A minibinder against an Actinomadura EspG protein

A tryptophan on a helix of the target, an ESAT-6 secretion system EspG family protein from Actinomadura, presented its broad ring to two helices of a 94-residue minibinder. The site also held a second tryptophan, several aliphatic side chains, a polar strand and a glycine-rich loop.

Target sequence: MGELMGGFDELPRVRRGPLPSLYAALRRRAPQVATVRPDGGGGLLHVSYRGQEGRVVWDDDREQFAWHSGGSGQIGSDVEKAAELIAWALGARTGPATSG

Starting binder sequence: SDAALEAAIQQFRGRGLQAQTAVMQMMMAMGGRPLTRRLKRRIRRMRRRLLRELRRFVRRASRGLTRRERRQLQRFYRSSRRNINEFYDYALQA

In silico complex, binder last:
Amino acid sequence: MGELMGGFDELPRVRRGPLPSLYAALRRRAPQVATVRPDGGGGLLHVSYRGQEGRVVWDDDREQFAWHSGGSGQIGSDVEKAAELIAWALGARTGPATSG
Amino acid sequence: SDAALEAAIQQFRGRGLQAQTAVMQMMMAMGGRPLTRRLKRRIRRMRRRLLRELRRFVRRASRGLTRRERRQLQRFYRSSRRNINEFYDYALQA
Repeated sequence: MGELMGGFDELPRVRRGPLPSLYAALRRRAPQVATVRPDGGGGLLHVSYRGQEGRVVWDDDREQFAWHSGGSGQIGSDVEKAAELIAWALGARTGPATSG
Repeated sequence: SDAALEAAIQQFRGRGLQAQTAVMQMMMAMGGRPLTRRLKRRIRRMRRRLLRELRRFVRRASRGLTRRERRQLQRFYRSSRRNINEFYDYALQA
């Protein structure tokens, strides 16, 4: 009787596009920011906080997040930094410094 | 119309959010170090410019509005002015 290696095959992770990843990061980093994915993840993420709002897209050509409205503003490609920048730009803090 | 005013408001919001995002990127590039005098001066200029653009936007957008649209535009002006000043006060004291 051979030794059985009792391991669970990890389920393949479904790849997330940039906007669903940003959505998840905003929910973790800044839950006070209302974040909406129109119609199950169209090409746009709507964010709002205390009467300020914006629309975020993924710019495939530049491979980065950008503000949709106006003369499109670059946010950057890193999901966690983008979430922080978006939250702070709306006036929402992602947390105080621990040493005050 | 209401739709045209809302579209113009959204366009201005985009410009304001880009400006504030750029300020945050400057602050993050400092890596926790205090802002230099030169960088603080630049941030103050960015606030003045954005507030000036907001006043010009409101003045131009107010032409031909109904009473309801004027109230909407004034609410937008007050909210945007408050948000800009709060953001830049935070950035300059950091």

All structures and binding outcomes described here were predicted by computer, and none was measured. Each candidate was made from, and compared with, the best design so far, called the reference.

In the presence of glutamine 10 to asparagine and serine 79 to histidine, predicted binding appeared diminished. The binder's Gln10 had only grazed target Arg55 and Ser69, and its Ser79 had grazed target Arg50 and Gly51. The candidate could not be placed reliably, and these marginal contacts did not explain the loss.

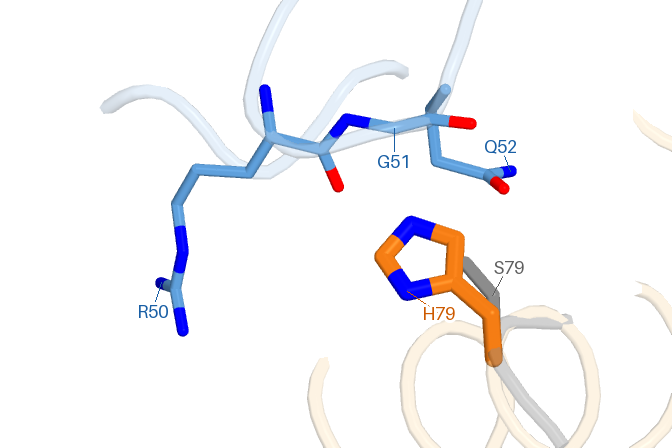
Serine 79 to histidine, overlaid on the reference pose, with the old side chain gray, the new one orange and target Arg50, Gly51 and Gln52 blue. The close-ups each come from a single predicted structure, whose polar contacts are dashed; only those that persist from model to model count as bonds in the text.

For the variant with glycine 14 to glutamine and leucine 17 to serine, modelled binding deteriorated sharply. Binder Leu17 had rested against target Trp67, Ala89 and Leu90, while binder Gly14 lay near target Ser69. No dependable pose emerged. Serine probably covered the hydrophobic patch poorly, though glutamine may also have crowded the loop.

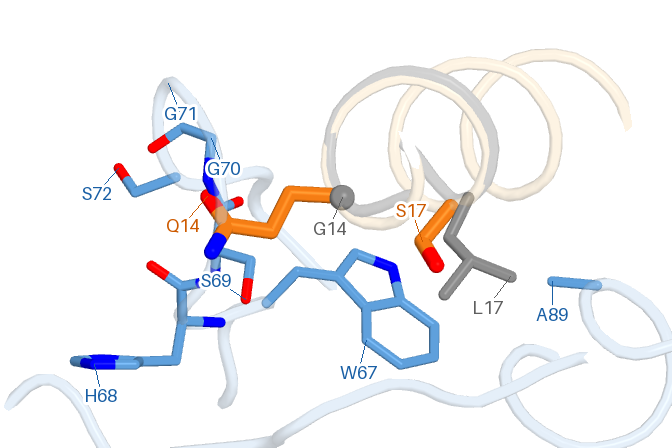
Leucine 17 to serine and glycine 14 to glutamine, overlaid on the reference pose near target Trp67, Ser69 and Ala89.

For this binder, leucine 17 to valine with tyrosine 90 to tryptophan was predicted to hinder binding. The shorter valine may have failed to reach across leucine's patch, and tryptophan may have disturbed the packing of binder Tyr90 against target Trp88 and Arg93. The new arrangement was too uncertain to tell.

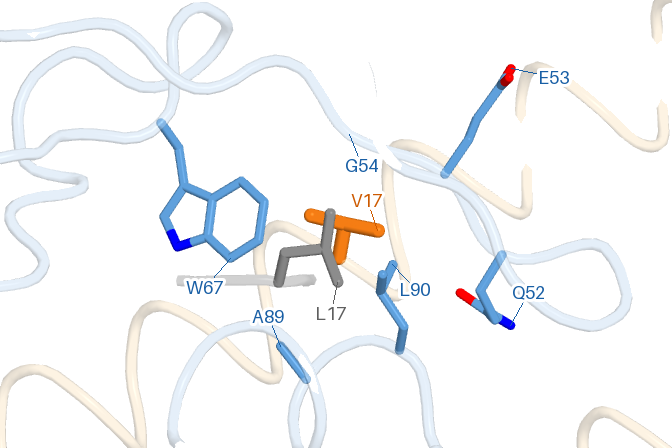
Leucine 17 to valine, near target Trp67, Ala89 and Leu90.

Within the binder, changing leucine 17 to methionine and methionine 28 to aspartate decreased its computed affinity. Binder Met28 had lain against target Leu85, a poor partner for a carboxylate. Position 17 stayed hydrophobic but changed shape, so either mutation could have been responsible, and the pose remained unresolved.

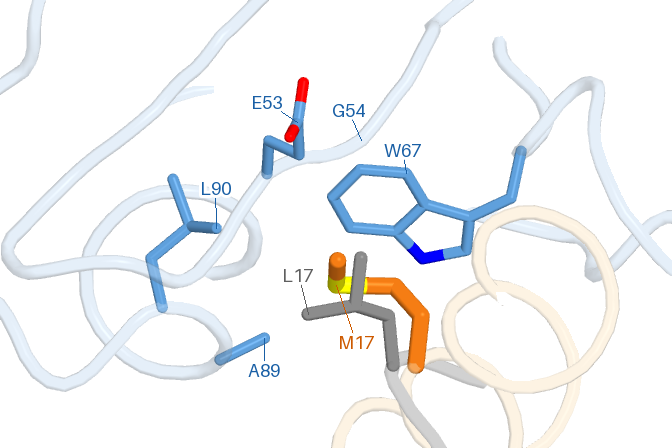
Leucine 17 to methionine, overlaid on the reference pose near target Trp67, Ala89 and Leu90.

Predicted binding after leucine 17 to arginine and serine 79 to asparagine deteriorated. Although no trustworthy complex was obtained, burying a charge in leucine's hydrophobic seat seemed a likelier cost than altering the binder's peripheral Ser79.

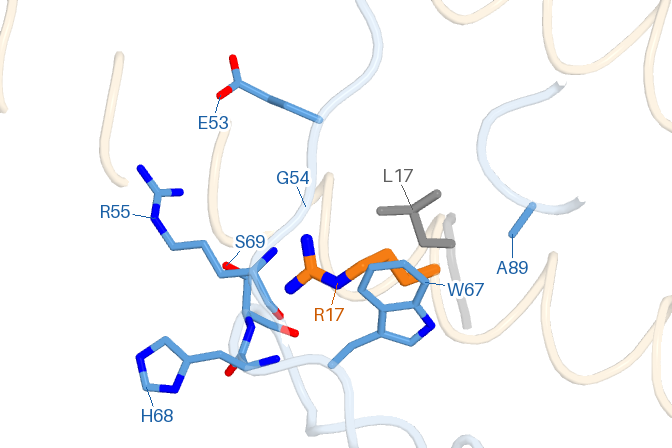
Leucine 17 to arginine, overlaid on the reference pose near target Glu53, Trp67 and Ala89.

Grafting glycine 14 to tyrosine and threonine 21 to arginine onto the reference greatly loosened its modelled grip. Binder Thr21 had hydrogen-bonded to target Trp67 and packed against target Leu85, a double role suited to its hydroxyl and methyl groups. The candidate had no reliable pose, perhaps because one or both bulky replacements did not fit.

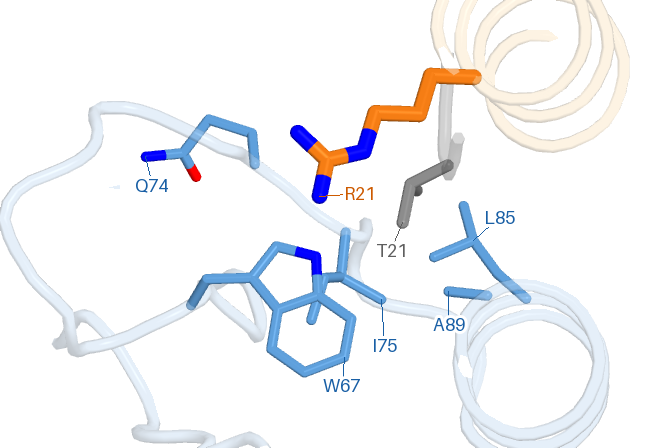
Threonine 21 to arginine, near target Trp67, Ile75 and Leu85.

In the presence of asparagine 83 to tyrosine, computed binding appeared diminished. Binder Asn83 had packed against target Gln52 and hydrogen-bonded to it. The new geometry was uncertain, but the large ring probably fitted poorly where a compact amide had sat.

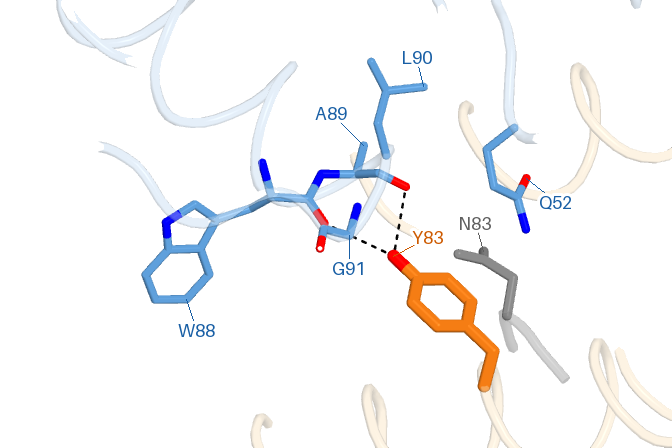
Asparagine 83 to tyrosine, near target Gln52, Ala89 and Leu90.

For the glutamine 11 to glutamate variant, predicted binding improved. Binder Gln11 had brushed target Gly70, and the glutamate made no persistent contact, so the contacts left the gain unexplained. This candidate became the reference.

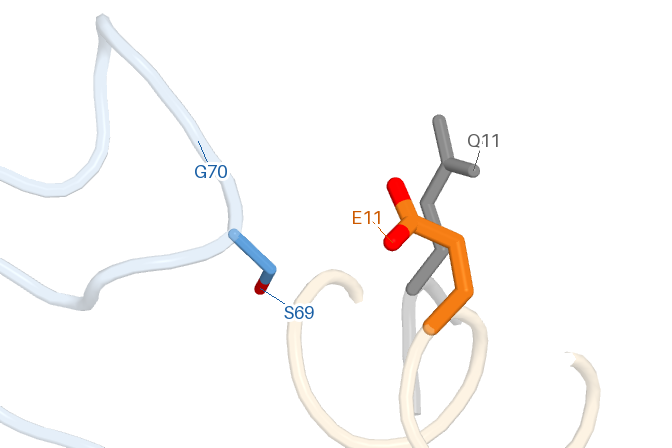
Glutamine 11 to glutamate, near target Ser69 and Gly70.

For this binder, glutamine 18 to serine with methionine 24 to glycine was predicted to help binding greatly. Binder Gln18 had pressed against target Gly73, and binder Met24 against target Trp88, whereas their replacements made only glancing contacts. Meanwhile, binder Thr21 gained packing against target Ile75 and Leu85, and binder Glu11 a hydrogen bond to the backbone of target Gly70. Smaller side chains may have let the first helix settle more snugly. Both mutations were carried forward.

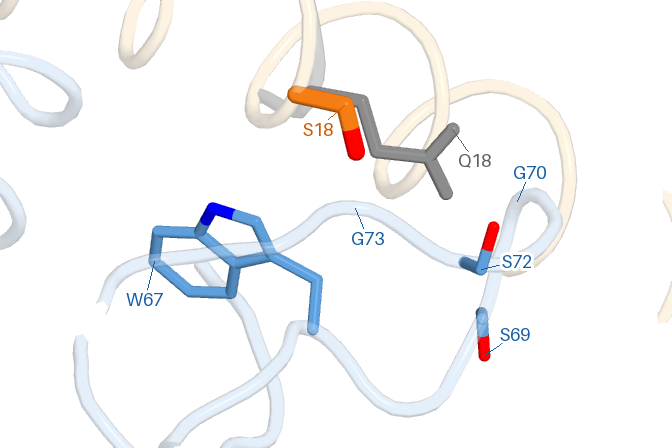
Glutamine 18 to serine, near target Trp67, Gly70 and Gly73.

Within the binder, the glycine 24 to valine change scarcely altered its expected affinity. Valine packed against target Leu85, Trp88 and Ala89, but binder Thr21 lost its contact with target Ile75, and binder Gln10 its hydrogen bond to target Glu53. Gains and losses may have cancelled, and glycine was retained.

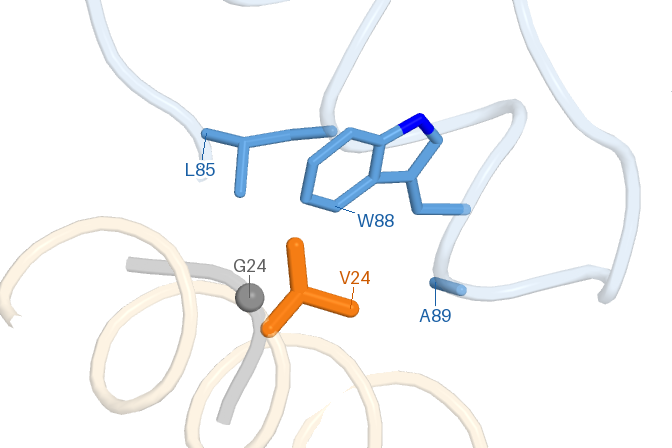
Glycine 24 to valine, near target Leu85, Trp88 and Ala89.

Modelled binding after arginine 13 to tyrosine and serine 18 to valine remained comparable. Tyrosine gave up arginine's salt bridge to target Glu53, but lay against the target's Gln52 and Glu53 and hydrogen-bonded to its Gly51 backbone. Valine added packing against target Trp67 and Gly73. These contacts possibly offset the missing charge pair. The reference stood.

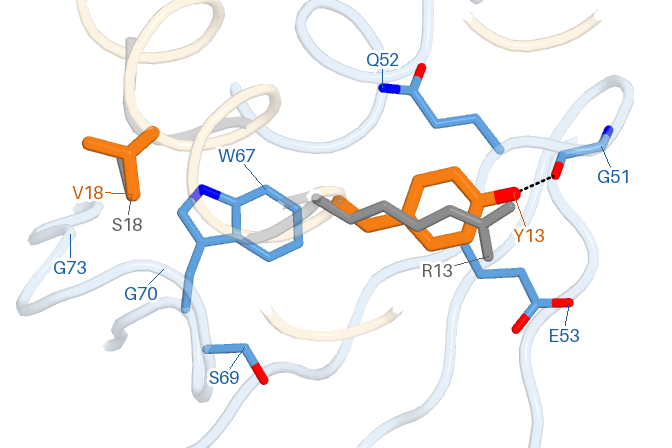
Arginine 13 to tyrosine and serine 18 to valine, near target Glu53, Trp67 and Gly73.

Grafting methionine 28 to valine and phenylalanine 87 to tyrosine onto the reference greatly loosened its predicted grip. Methionine had spanned target Lys81, Glu84 and Leu85, while valine reached only Glu84. Tyrosine kept phenylalanine's contact with target Trp88 and added a hydrogen bond to its backbone, but binder Glu11 lost its bond to target Gly70. Lost reach at position 28 was a plausible cause, though the new hydroxyl could also have shifted the binder.

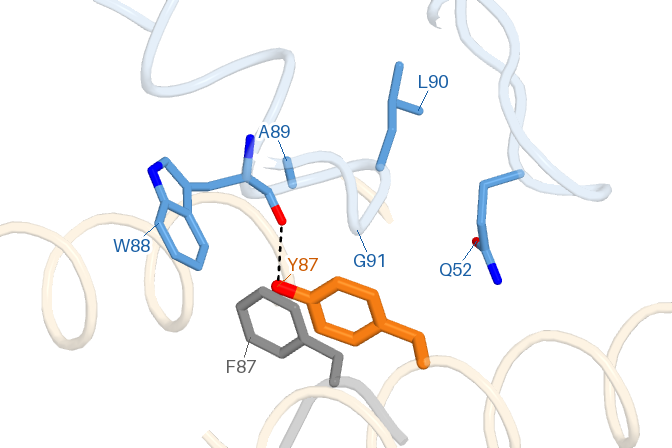
Phenylalanine 87 to tyrosine, near target Trp88, Ala89 and Gly91.

In the presence of glycine 16 to isoleucine and phenylalanine 87 to arginine, computed binding appeared enhanced. Arginine kept the packing against target Trp88, a ring well suited to a cationic partner, and also reached target Gly91. The binder's Ala91 now met Trp88 too, and its Gln20 exchanged a hydrogen bond to target Ala89 for one from its own backbone to Trp88. Position 16 made no lasting contact before or after, although replacing glycine may have steadied the helix. Both mutations entered the reference.

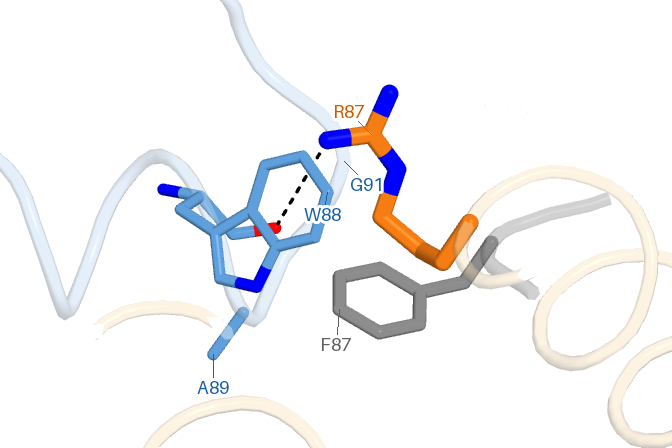
Phenylalanine 87 to arginine, near target Trp88, Ala89 and Gly91.

For the variant with isoleucine 16 to methionine and asparagine 83 to serine, predicted binding persisted essentially unchanged. Methionine only skimmed target Gln52, while serine preserved asparagine's packing there, suggesting that a small polar residue sufficed. Neither mutation was kept.

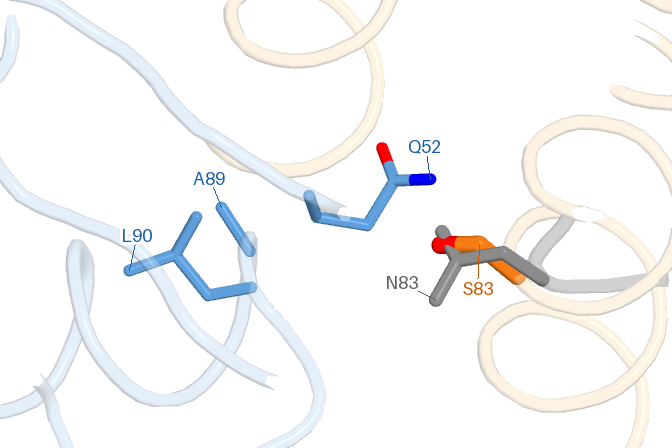
Asparagine 83 to serine, near target Gln52, Ala89 and Leu90.

For this binder, arginine 13 to aspartate with glutamine 25 to tyrosine hindered modelled binding. Aspartate hydrogen-bonded to target Gln52 but forfeited arginine's salt bridge to target Glu53 and its bond to the Gly51 backbone. Tyrosine preserved glutamine's bond to the backbone of target Ile75 and its packing against Leu85. Charge reversal beside an acidic residue was therefore the likelier cause.

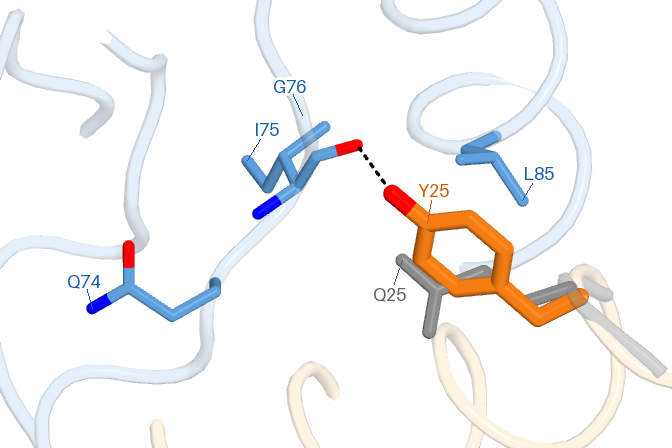
Glutamine 25 to tyrosine, near target Ile75 and Leu85.

Within the binder, changing glutamate 11 to glutamine and serine 18 to asparagine left computed affinity about the same. Hydrogen bonds to the backbone of target Gly70 and Gly73 gave way to light contacts, while binder Ser79 and Ser80 gained bonds to target Gly51 and Gln52, perhaps in compensation. The reference was retained.

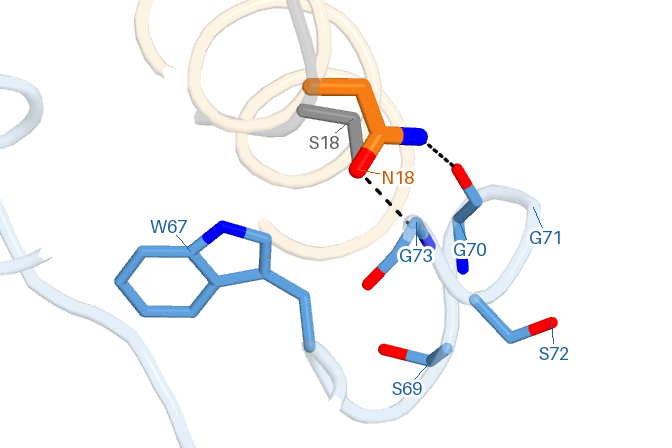
Serine 18 to asparagine, near target Trp67 and the loop from Gly70 to Gly73.

The best design thus combined glutamine 11 to glutamate, glycine 16 to isoleucine, glutamine 18 to serine, methionine 24 to glycine and phenylalanine 87 to arginine. It was predicted to bind far better than the start, with a confidently modelled interface.

Final binder sequence: SDAALEAAIQEFRGRILSAQTAVGQMMMAMGGRPLTRRLKRRIRRMRRRLLRELRRFVRRASRGLTRRERRQLQRFYRSSRRNINERYDYALQA

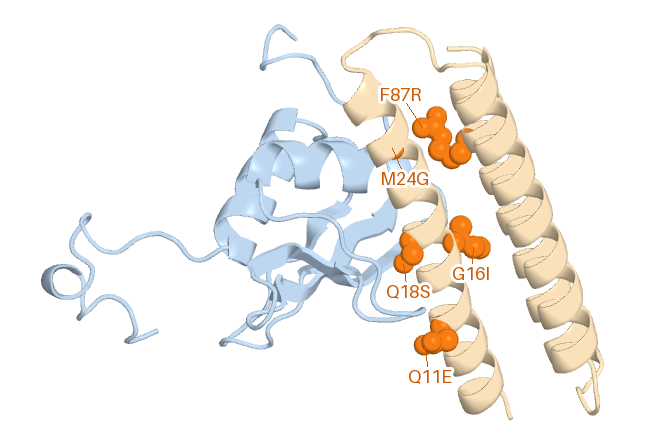
The final complex, with the target pale blue, the binder pale orange and side chains that differ from the start as orange spheres.

The predictions favored a first binder helix with leucine at 17 against target Trp67 and Ala89, threonine at 21 between target Trp67, Ile75 and Leu85, and a long hydrophobic residue at 28 along the target's helix. Every candidate that replaced one of these fared worse, although each carried a second mutation. Small residues at binder positions 18 and 24 were favored as a pair, with valine tolerated at either.

Around this core, the predictions favored glutamate at binder position 11 beside the glycine-rich loop, and arginine or tyrosine at 13 against target Glu53. On the third helix they favored a compact polar residue at 83 beside target Gln52, with Tyr90 and Arg87 covering target Trp88, the arginine having arrived together with binder Ile16. The choices to avoid appeared to be a large ring at 83 and, on the evidence of paired mutations, acids at 13 or 28, bulk at 14 and 21, and shorter side chains at 17 or 28.